Engineer: What surface does this minibinder cover on its target, a CNP1-like family protein from Polynucleobacter necessarius? Here are the starting sequences.

Target: MHPQASLVPFYVSQRTIFKFAVDTNSIQIGADSVTRYIVVITNPSGGQQTQYEGICCDSFQWRLYGTLENNSWKENPLSSWRAIQSDIANRYQAALAQGAFCNFNNQEKSIRAILQSLNPKEFNGGTKPTNSFGEMN

Binder: MIEEIAEEIYNMIMKNFRKNYLPEFKEALSKAKTEKEKKDIVKFVKRMLIFNFFSGYLPDVSIEDAVEIRKKVAKKLYEKLLEIANQ

Structure prediction before any mutation:
């Protein structure tokens, strides 16, 4: 895993003590319409946790498949689909879904559209992106 | 006060845990064959609950206080989840 070159930070909330980044090389859309991705969560001391997750746009659900521990994936023992409840928890999942993975019709976006949402540097139109940890124009 | 804020957050996380995770937690524990497997499940679930909750909720406090609050909540959660796992 090589997170520095492909990690794109994204804004979640002023109230979180964590920093969030998505590995753009990991993003895949399955035949089941699930967007699967690796997210890296960094705590205030600089320690990191790397997670493999899925988001289903039309049901607004997420699933934690596992975490990376000692260079091997450890499966989540409670790996079921769960609602994204952004008013209580899951704000980073909501940020990814609403800011990058899902369109206004609650359908999955293409890989190209997702990458454009996450890294607007390649867009010459000049409007500020919704990704709070990306560059601002 | 940090202790009061940590207790409040711990209670909010446990309310969500009991509502949405407890049956699945108990099922995962029933499949564990060793004490190490039980502890690994407890540690995984504690970490998951912490990351999910703290992704968007903290009182308006300093970074230093927020770090300390997270540590206290994590300890409370681990102890409680382990207690449930040993019942």
């Amino acid at each position: 895993m090589h997170p520095q070159a492909s990690l794109v930070p994204f804004y979640v909330s002023q109230r979180t003590i964590f920093k969030f980044a998505v590995d753009t090389n990991s993003i895949q859309i399955g035949a089941d319409s699930v967007t699967r991705y690796i997210v890296v969560i960094t705590n205030p001391s600089g320690g990191q946790q790397t997670q493999y997750e899925g988001i289903c746009c039309d049901s607004f659900q997420w699933r934690l498949y596992g975490t990376l521990e000692n260079n091997s994936w450890k499966e989540n023992p409670l790996s079921s689909w769960r609602a994204i409840q952004s008013d209580i928890a899951n704000r980073y999942q909501a940020a990814l879904a609403q800011g990058a993975f899902c369109n206004f019709n609650n359908q999955e976006k293409s890989i190209r559209a997702i990458l454009q949402s996450l890294n607007p540097k390649e867009f010459n139109g000049g409007t500020k992106p919704t990704n709070s940890f990306g560059e601002m124009n | 006060m940090i202790e009061e804020i940590a207790e409040e957050i711990y209670n909010m996380i446990m309310k969500n845990f009991r509502k949405n995770y407890l049956p699945e937690f108990k099922e995962a524990l029933s499949k564990a064959k060793t004490e190490k497997e039980k502890k690994d499940i407890v540690k995984f679930v504690k970490r998951m609950l912490i990351f999910n909750f703290f992704s968007g909720y903290l009182p308006d406090v300093s970074i230093e206080d927020a770090v300390e609050i997270r540590k206290k909540v994590a300890k409370k959660l681990y102890e409680k989840l382990l207690e449930i796992a040993n019942q």

Analyst: It covers several strands, their neighbouring loops and a short helical stretch. Binder helix 2 runs across the middle, helix 1 meets the target's P77 to R82 loop, and helix 3 lies by the target's I17, F18 and P44. Every structure and binding effect here is computed rather than measured.

Engineer: The first step pairs M48T with F53V in helix 2. What happens?

Analyst: The modelled interaction is essentially unchanged, so the starting design remains the incumbent, the best so far. The shorter threonine only grazes target L64, where methionine rested. Position 53 is marginal with either side chain.

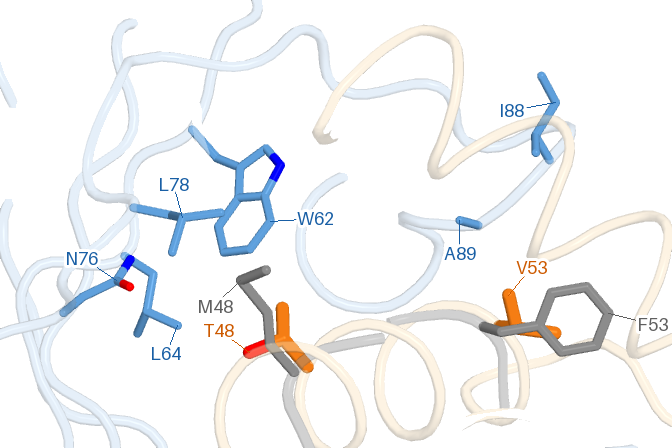
M48T and F53V near target W62, L64, I88 and A89, with old side chains gray, new ones orange and target residues blue. Throughout, dashed lines are the polar contacts of just the one model drawn; a bond that most other predictions lack is treated as absent in the text.

Engineer: What about E24Y in helix 1 with R47H in helix 2?

Analyst: The modelled interaction gets much weaker, and both are dropped. Tyrosine lies against the target loop but loses glutamate's salt bridge to R82 and hydrogen bonds to S79 and S80. Histidine gives up arginine's hydrogen bond to target Q49. Either mutation could be responsible.

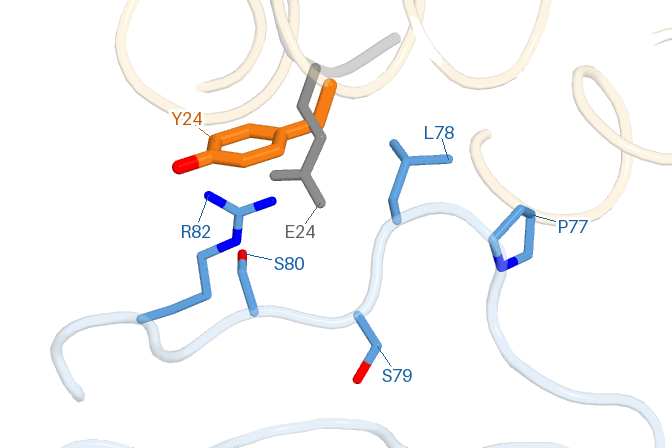
E24Y beside target L78, S79, S80 and R82.

Engineer: And I50V, in helix 2?

Analyst: Predicted strength holds steady, and the incumbent stays. One carbon shorter, valine no longer reaches target F18, so that contact appears dispensable here.

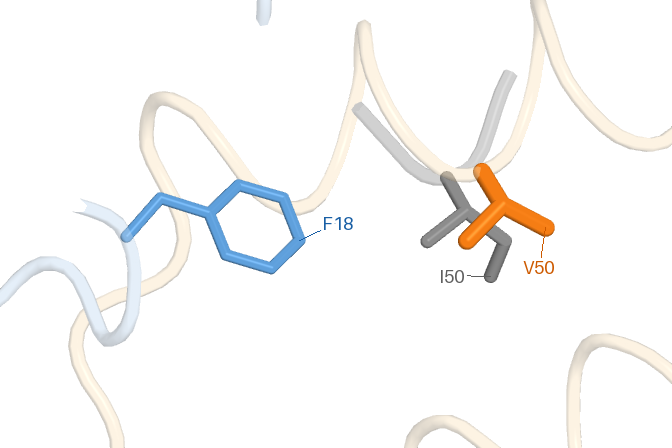
I50V next to target F18.

Engineer: How does Y21R fare in helix 1?

Analyst: It weakens the modelled interaction and is discarded. Tyrosine lies against target L78 and R82. Arginine loses L78 and brings a positive charge close to R82, which probably repels it.

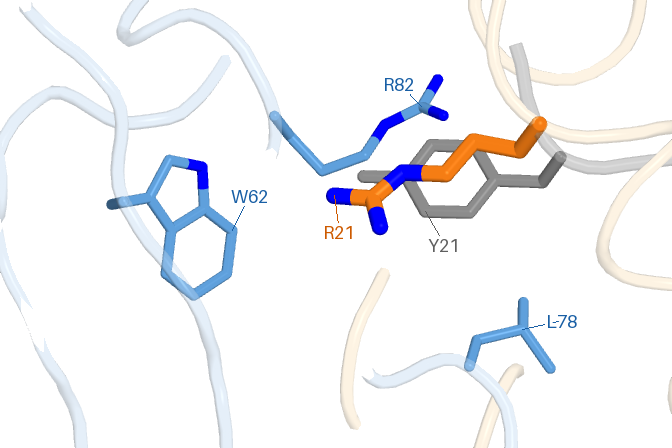
Y21R with target W62, L78 and R82.

Engineer: What do I41L and F51I do together in helix 2?

Analyst: The modelled interaction gets stronger, and both enter the incumbent. Leucine keeps the contact with target P77. Isoleucine at 51 retains the target's I41 and Q49, with less contact to F18. A compact side chain may fit these strands better, but the contacts show no clear gain, and neither mutation is isolated.

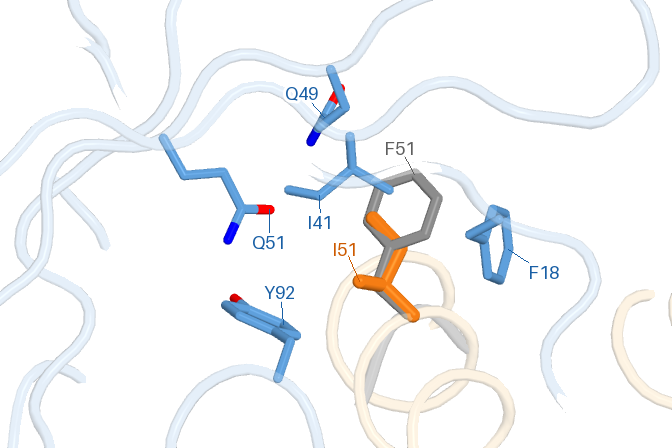
F51I among target F18, I41, Q49 and Y92.

Engineer: Next is E24V, with D40E in helix 2.

Analyst: No real change in the modelled interaction, so neither is kept. Valine still touches target L78 while giving up the S80 hydrogen bond and R82 salt bridge. Aspartate 40 only brushes target K74 in this incumbent, and glutamate finds no lasting partner.

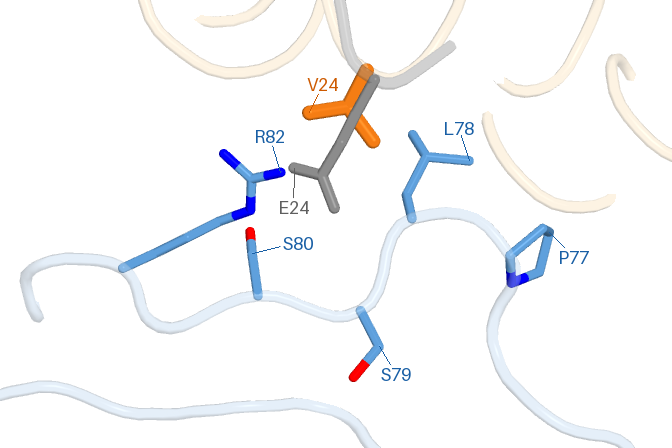
E24V against the target loop from P77 to R82.

Engineer: And E24A alone?

Analyst: Again the modelled interaction stays level, and E24 remains. Even alanine reaches target L78, while binder N20 gains a hydrogen bond to target Q85. Glutamate's polar contacts seem optional, so their loss alone is an unlikely explanation for the earlier tyrosine and histidine result.

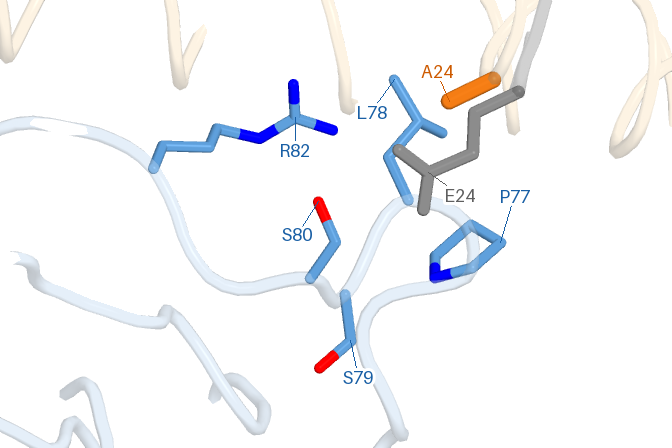
E24A near target L78, S80 and R82.

Engineer: What follows from A28G in helix 1 and N52Y in helix 2?

Analyst: A far weaker modelled interaction rules out the pair. Tyrosine meets target W62 and Y92, but asparagine's hydrogen bond to Q93 disappears, as does the backbone bond to N90. Glycine loses alanine's light touch on target P77 and L78 and may loosen the helix. Their effects cannot be separated.

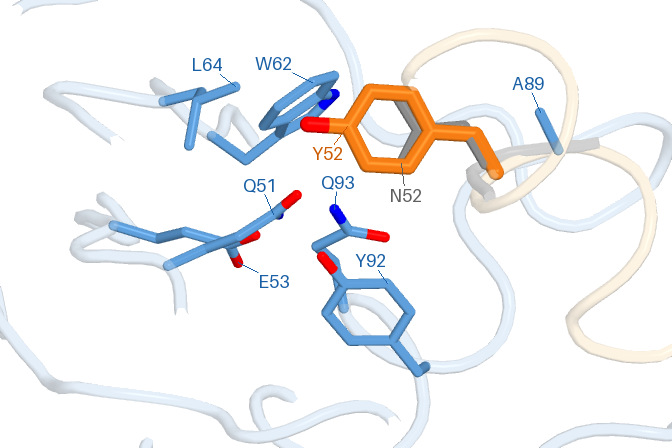
N52Y amid target W62, A89, Y92 and Q93.

Engineer: Does M48L alter anything?

Analyst: The modelled interaction hardly moves, and methionine stays. Like threonine, leucine only skims target W62 and L64, suggesting that close packing here is not essential.

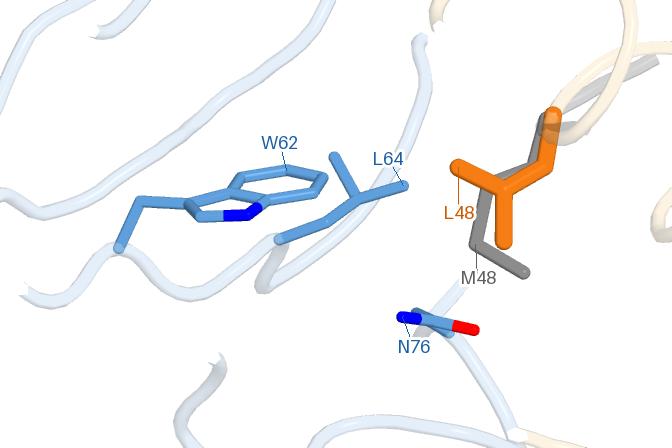
M48L facing target W62 and L64.

Engineer: What about F44Y, in helix 2?

Analyst: This strengthens the modelled interaction and joins the incumbent. The ring still lies against target T67, N76 and P77, and tyrosine adds a hydrogen bond to T67. A hydroxyl at this partly polar patch plausibly accounts for the gain.

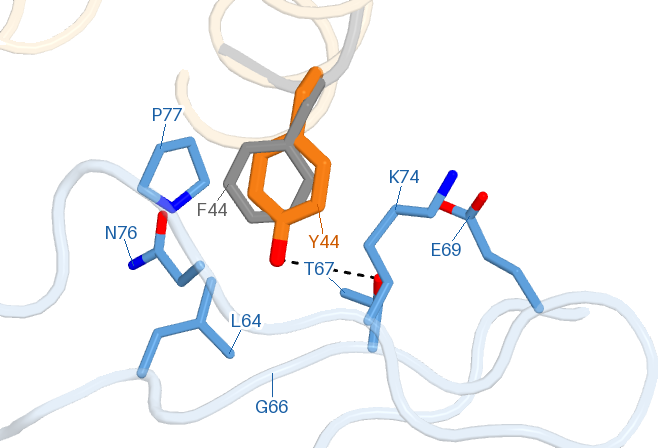
F44Y near target T67, N76 and P77.

Engineer: And L41F?

Analyst: The modelled interaction weakens sharply, so leucine stays. Phenylalanine touches target L78 as well as P77, but binder Y21 loses L78 and binder Y44 loses P77. The larger ring probably crowds its neighbours off the loop.

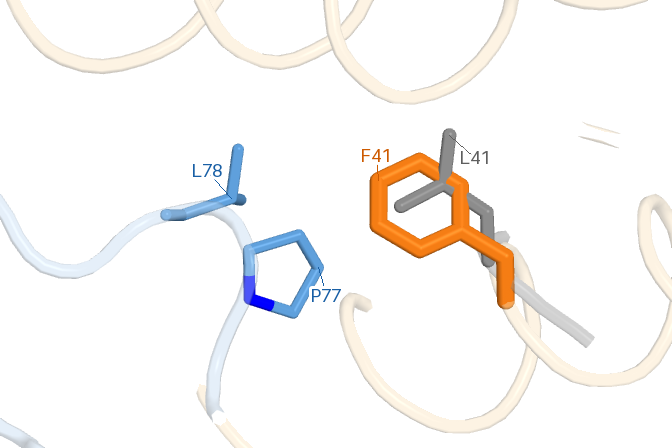
L41F at target P77 and L78.

Engineer: How about Y21W with R70I, the latter in helix 3?

Analyst: Together they make the modelled interaction much weaker and are set aside. Tryptophan keeps tyrosine's partners, target L78 and R82. Isoleucine retains target I17 but falls short of F18, which arginine reaches. Extra bulk at 21 or lost reach at 70 could be the cause.

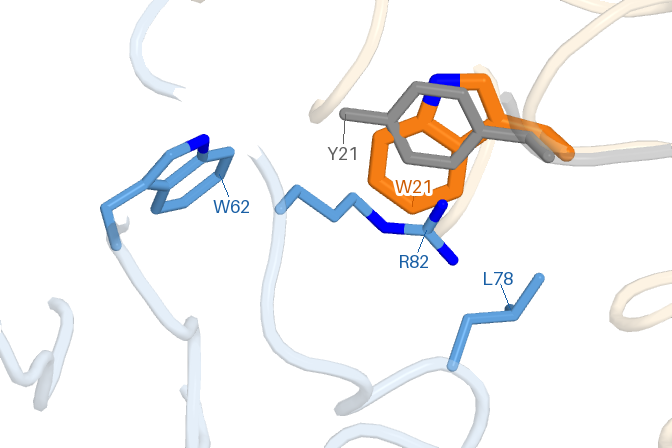
Y21W beside target W62, L78 and R82.

Engineer: Then Y44L with R70M?

Analyst: The modelled interaction grows stronger, making this the new incumbent. Leucine loses target T67 but holds N76 and P77. Methionine, long, flexible and uncharged, spans the target's nonpolar I17, F18 and P44. Elsewhere, binder D40 regains a salt bridge to target K74, and binder M48 and I63 pick up target W62 and I17, respectively. The credit belongs to the pair.

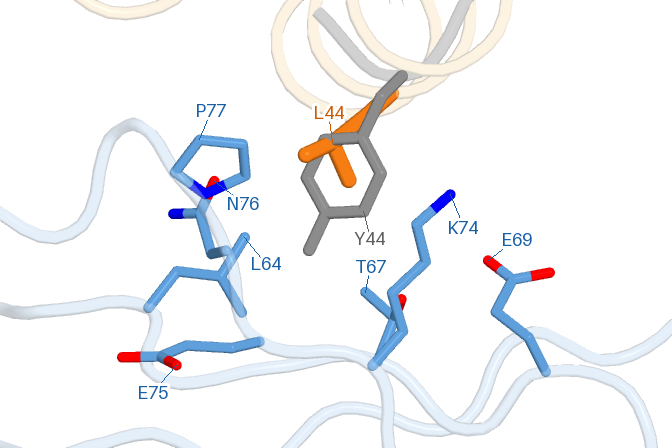
Y44L with target T67, K74, N76 and P77.

Engineer: What if L41I and L44Y restore earlier residues?

Analyst: The modelled interaction is about as strong, and the incumbent stands. Isoleucine keeps target P77. Tyrosine covers more surface and hydrogen-bonds to the backbone of target T67, but binder D40 loses its salt bridge. Both designs carry M70, which hints that methionine drives the previous gain, without isolating it.

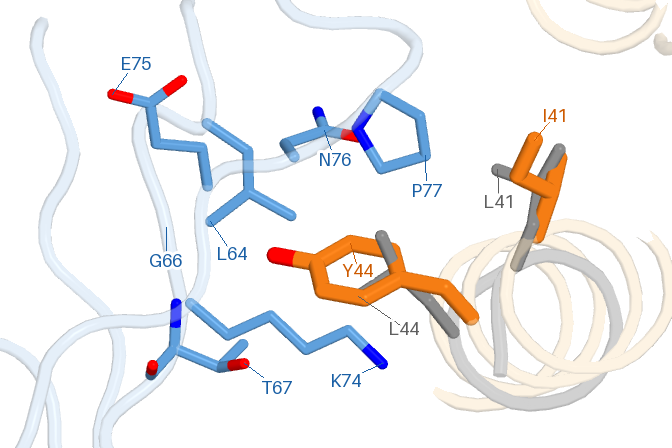
L44Y and L41I along target T67, K74, N76 and P77.

Engineer: What comes of I50D and F54Y in helix 2?

Analyst: The modelled interaction becomes far weaker, and neither is retained. The binder shifts: both positions leave target F18, with aspartate moving to Y92 and tyrosine to I88 and A89. A charge and a hydroxyl probably suit the nonpolar I17 and F18 patch poorly, though either could drive the shift.

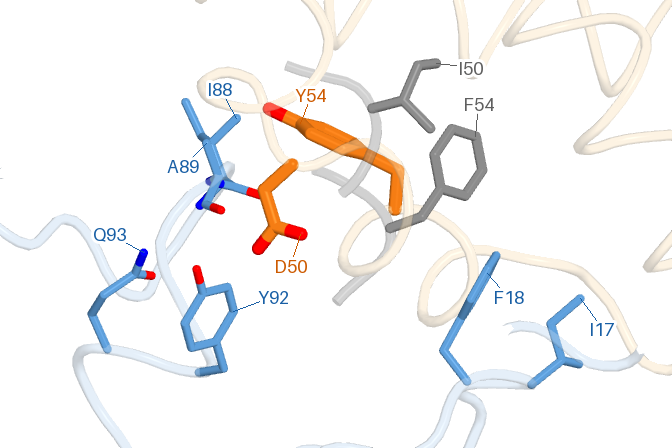
F54Y and I50D with target I17, F18, I88, A89 and Y92.

Engineer: And R47V with F54L?

Analyst: They leave the modelled interaction much the same and are not adopted. Valine trades arginine's salt bridge with target E69 for contact with Q49. Leucine loses target I17, keeps F18 and makes a backbone hydrogen bond to T16. Position 54 apparently need not be aromatic.

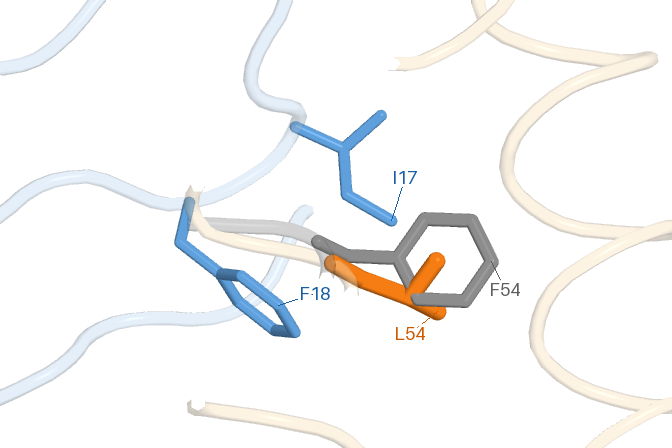
F54L against target I17 and F18.

Engineer: What about F25W in helix 1 and L58I in the loop after helix 2?

Analyst: There is no appreciable change in the modelled interaction, so the incumbent holds. Tryptophan sits more firmly on target L78, and isoleucine extends the R15 contact to T16 and I17. Binder M48 and I63 lose target W62 and I17, respectively, perhaps offsetting those additions.

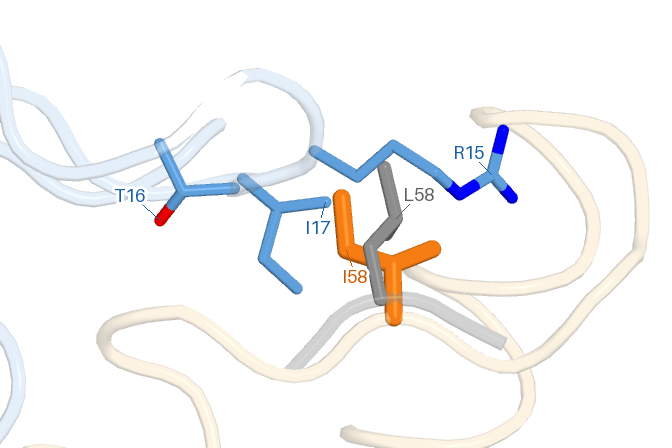
L58I alongside target R15, T16 and I17.

Engineer: Which design comes out best overall?

Analyst: The one carrying I41L, F44L, F51I and R70M. Its interface is predicted with confidence, and its modelled interaction is much stronger than the starting design's.

Final binder: MIEEIAEEIYNMIMKNFRKNYLPEFKEALSKAKTEKEKKDLVKLVKRMLIINFFSGYLPDVSIEDAVEIMKKVAKKLYEKLLEIANQ

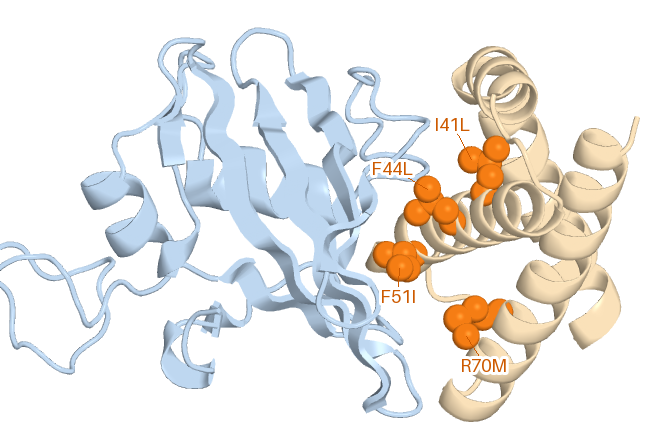
The whole final complex, with the target pale blue, the binder pale orange and side chains that differ from the start as orange spheres.

Engineer: So what does this target want from a binder?

Analyst: The predictions favor fitted nonpolar side chains over sheer bulk. Around target I17 and F18, that means hydrophobic residues at binder 50 and 54, isoleucine at 51, and probably methionine at 70, reaching to target P44. By target P77, they favor leucine or isoleucine at 41 and leucine or tyrosine at 44. Tyrosine at 21 suits target R82, and N52 supplies a hydrogen bond to target Q93 that seems worth keeping. Binder positions 24 and 48 tolerate smaller side chains, and the salt bridges appear negotiable.

They disfavor phenylalanine at 41 and arginine at 21. Large predicted losses also accompany E24Y with R47H, A28G with N52Y, Y21W with R70I, and I50D with F54Y, so those combinations are best avoided, though no single member is shown to be the cause.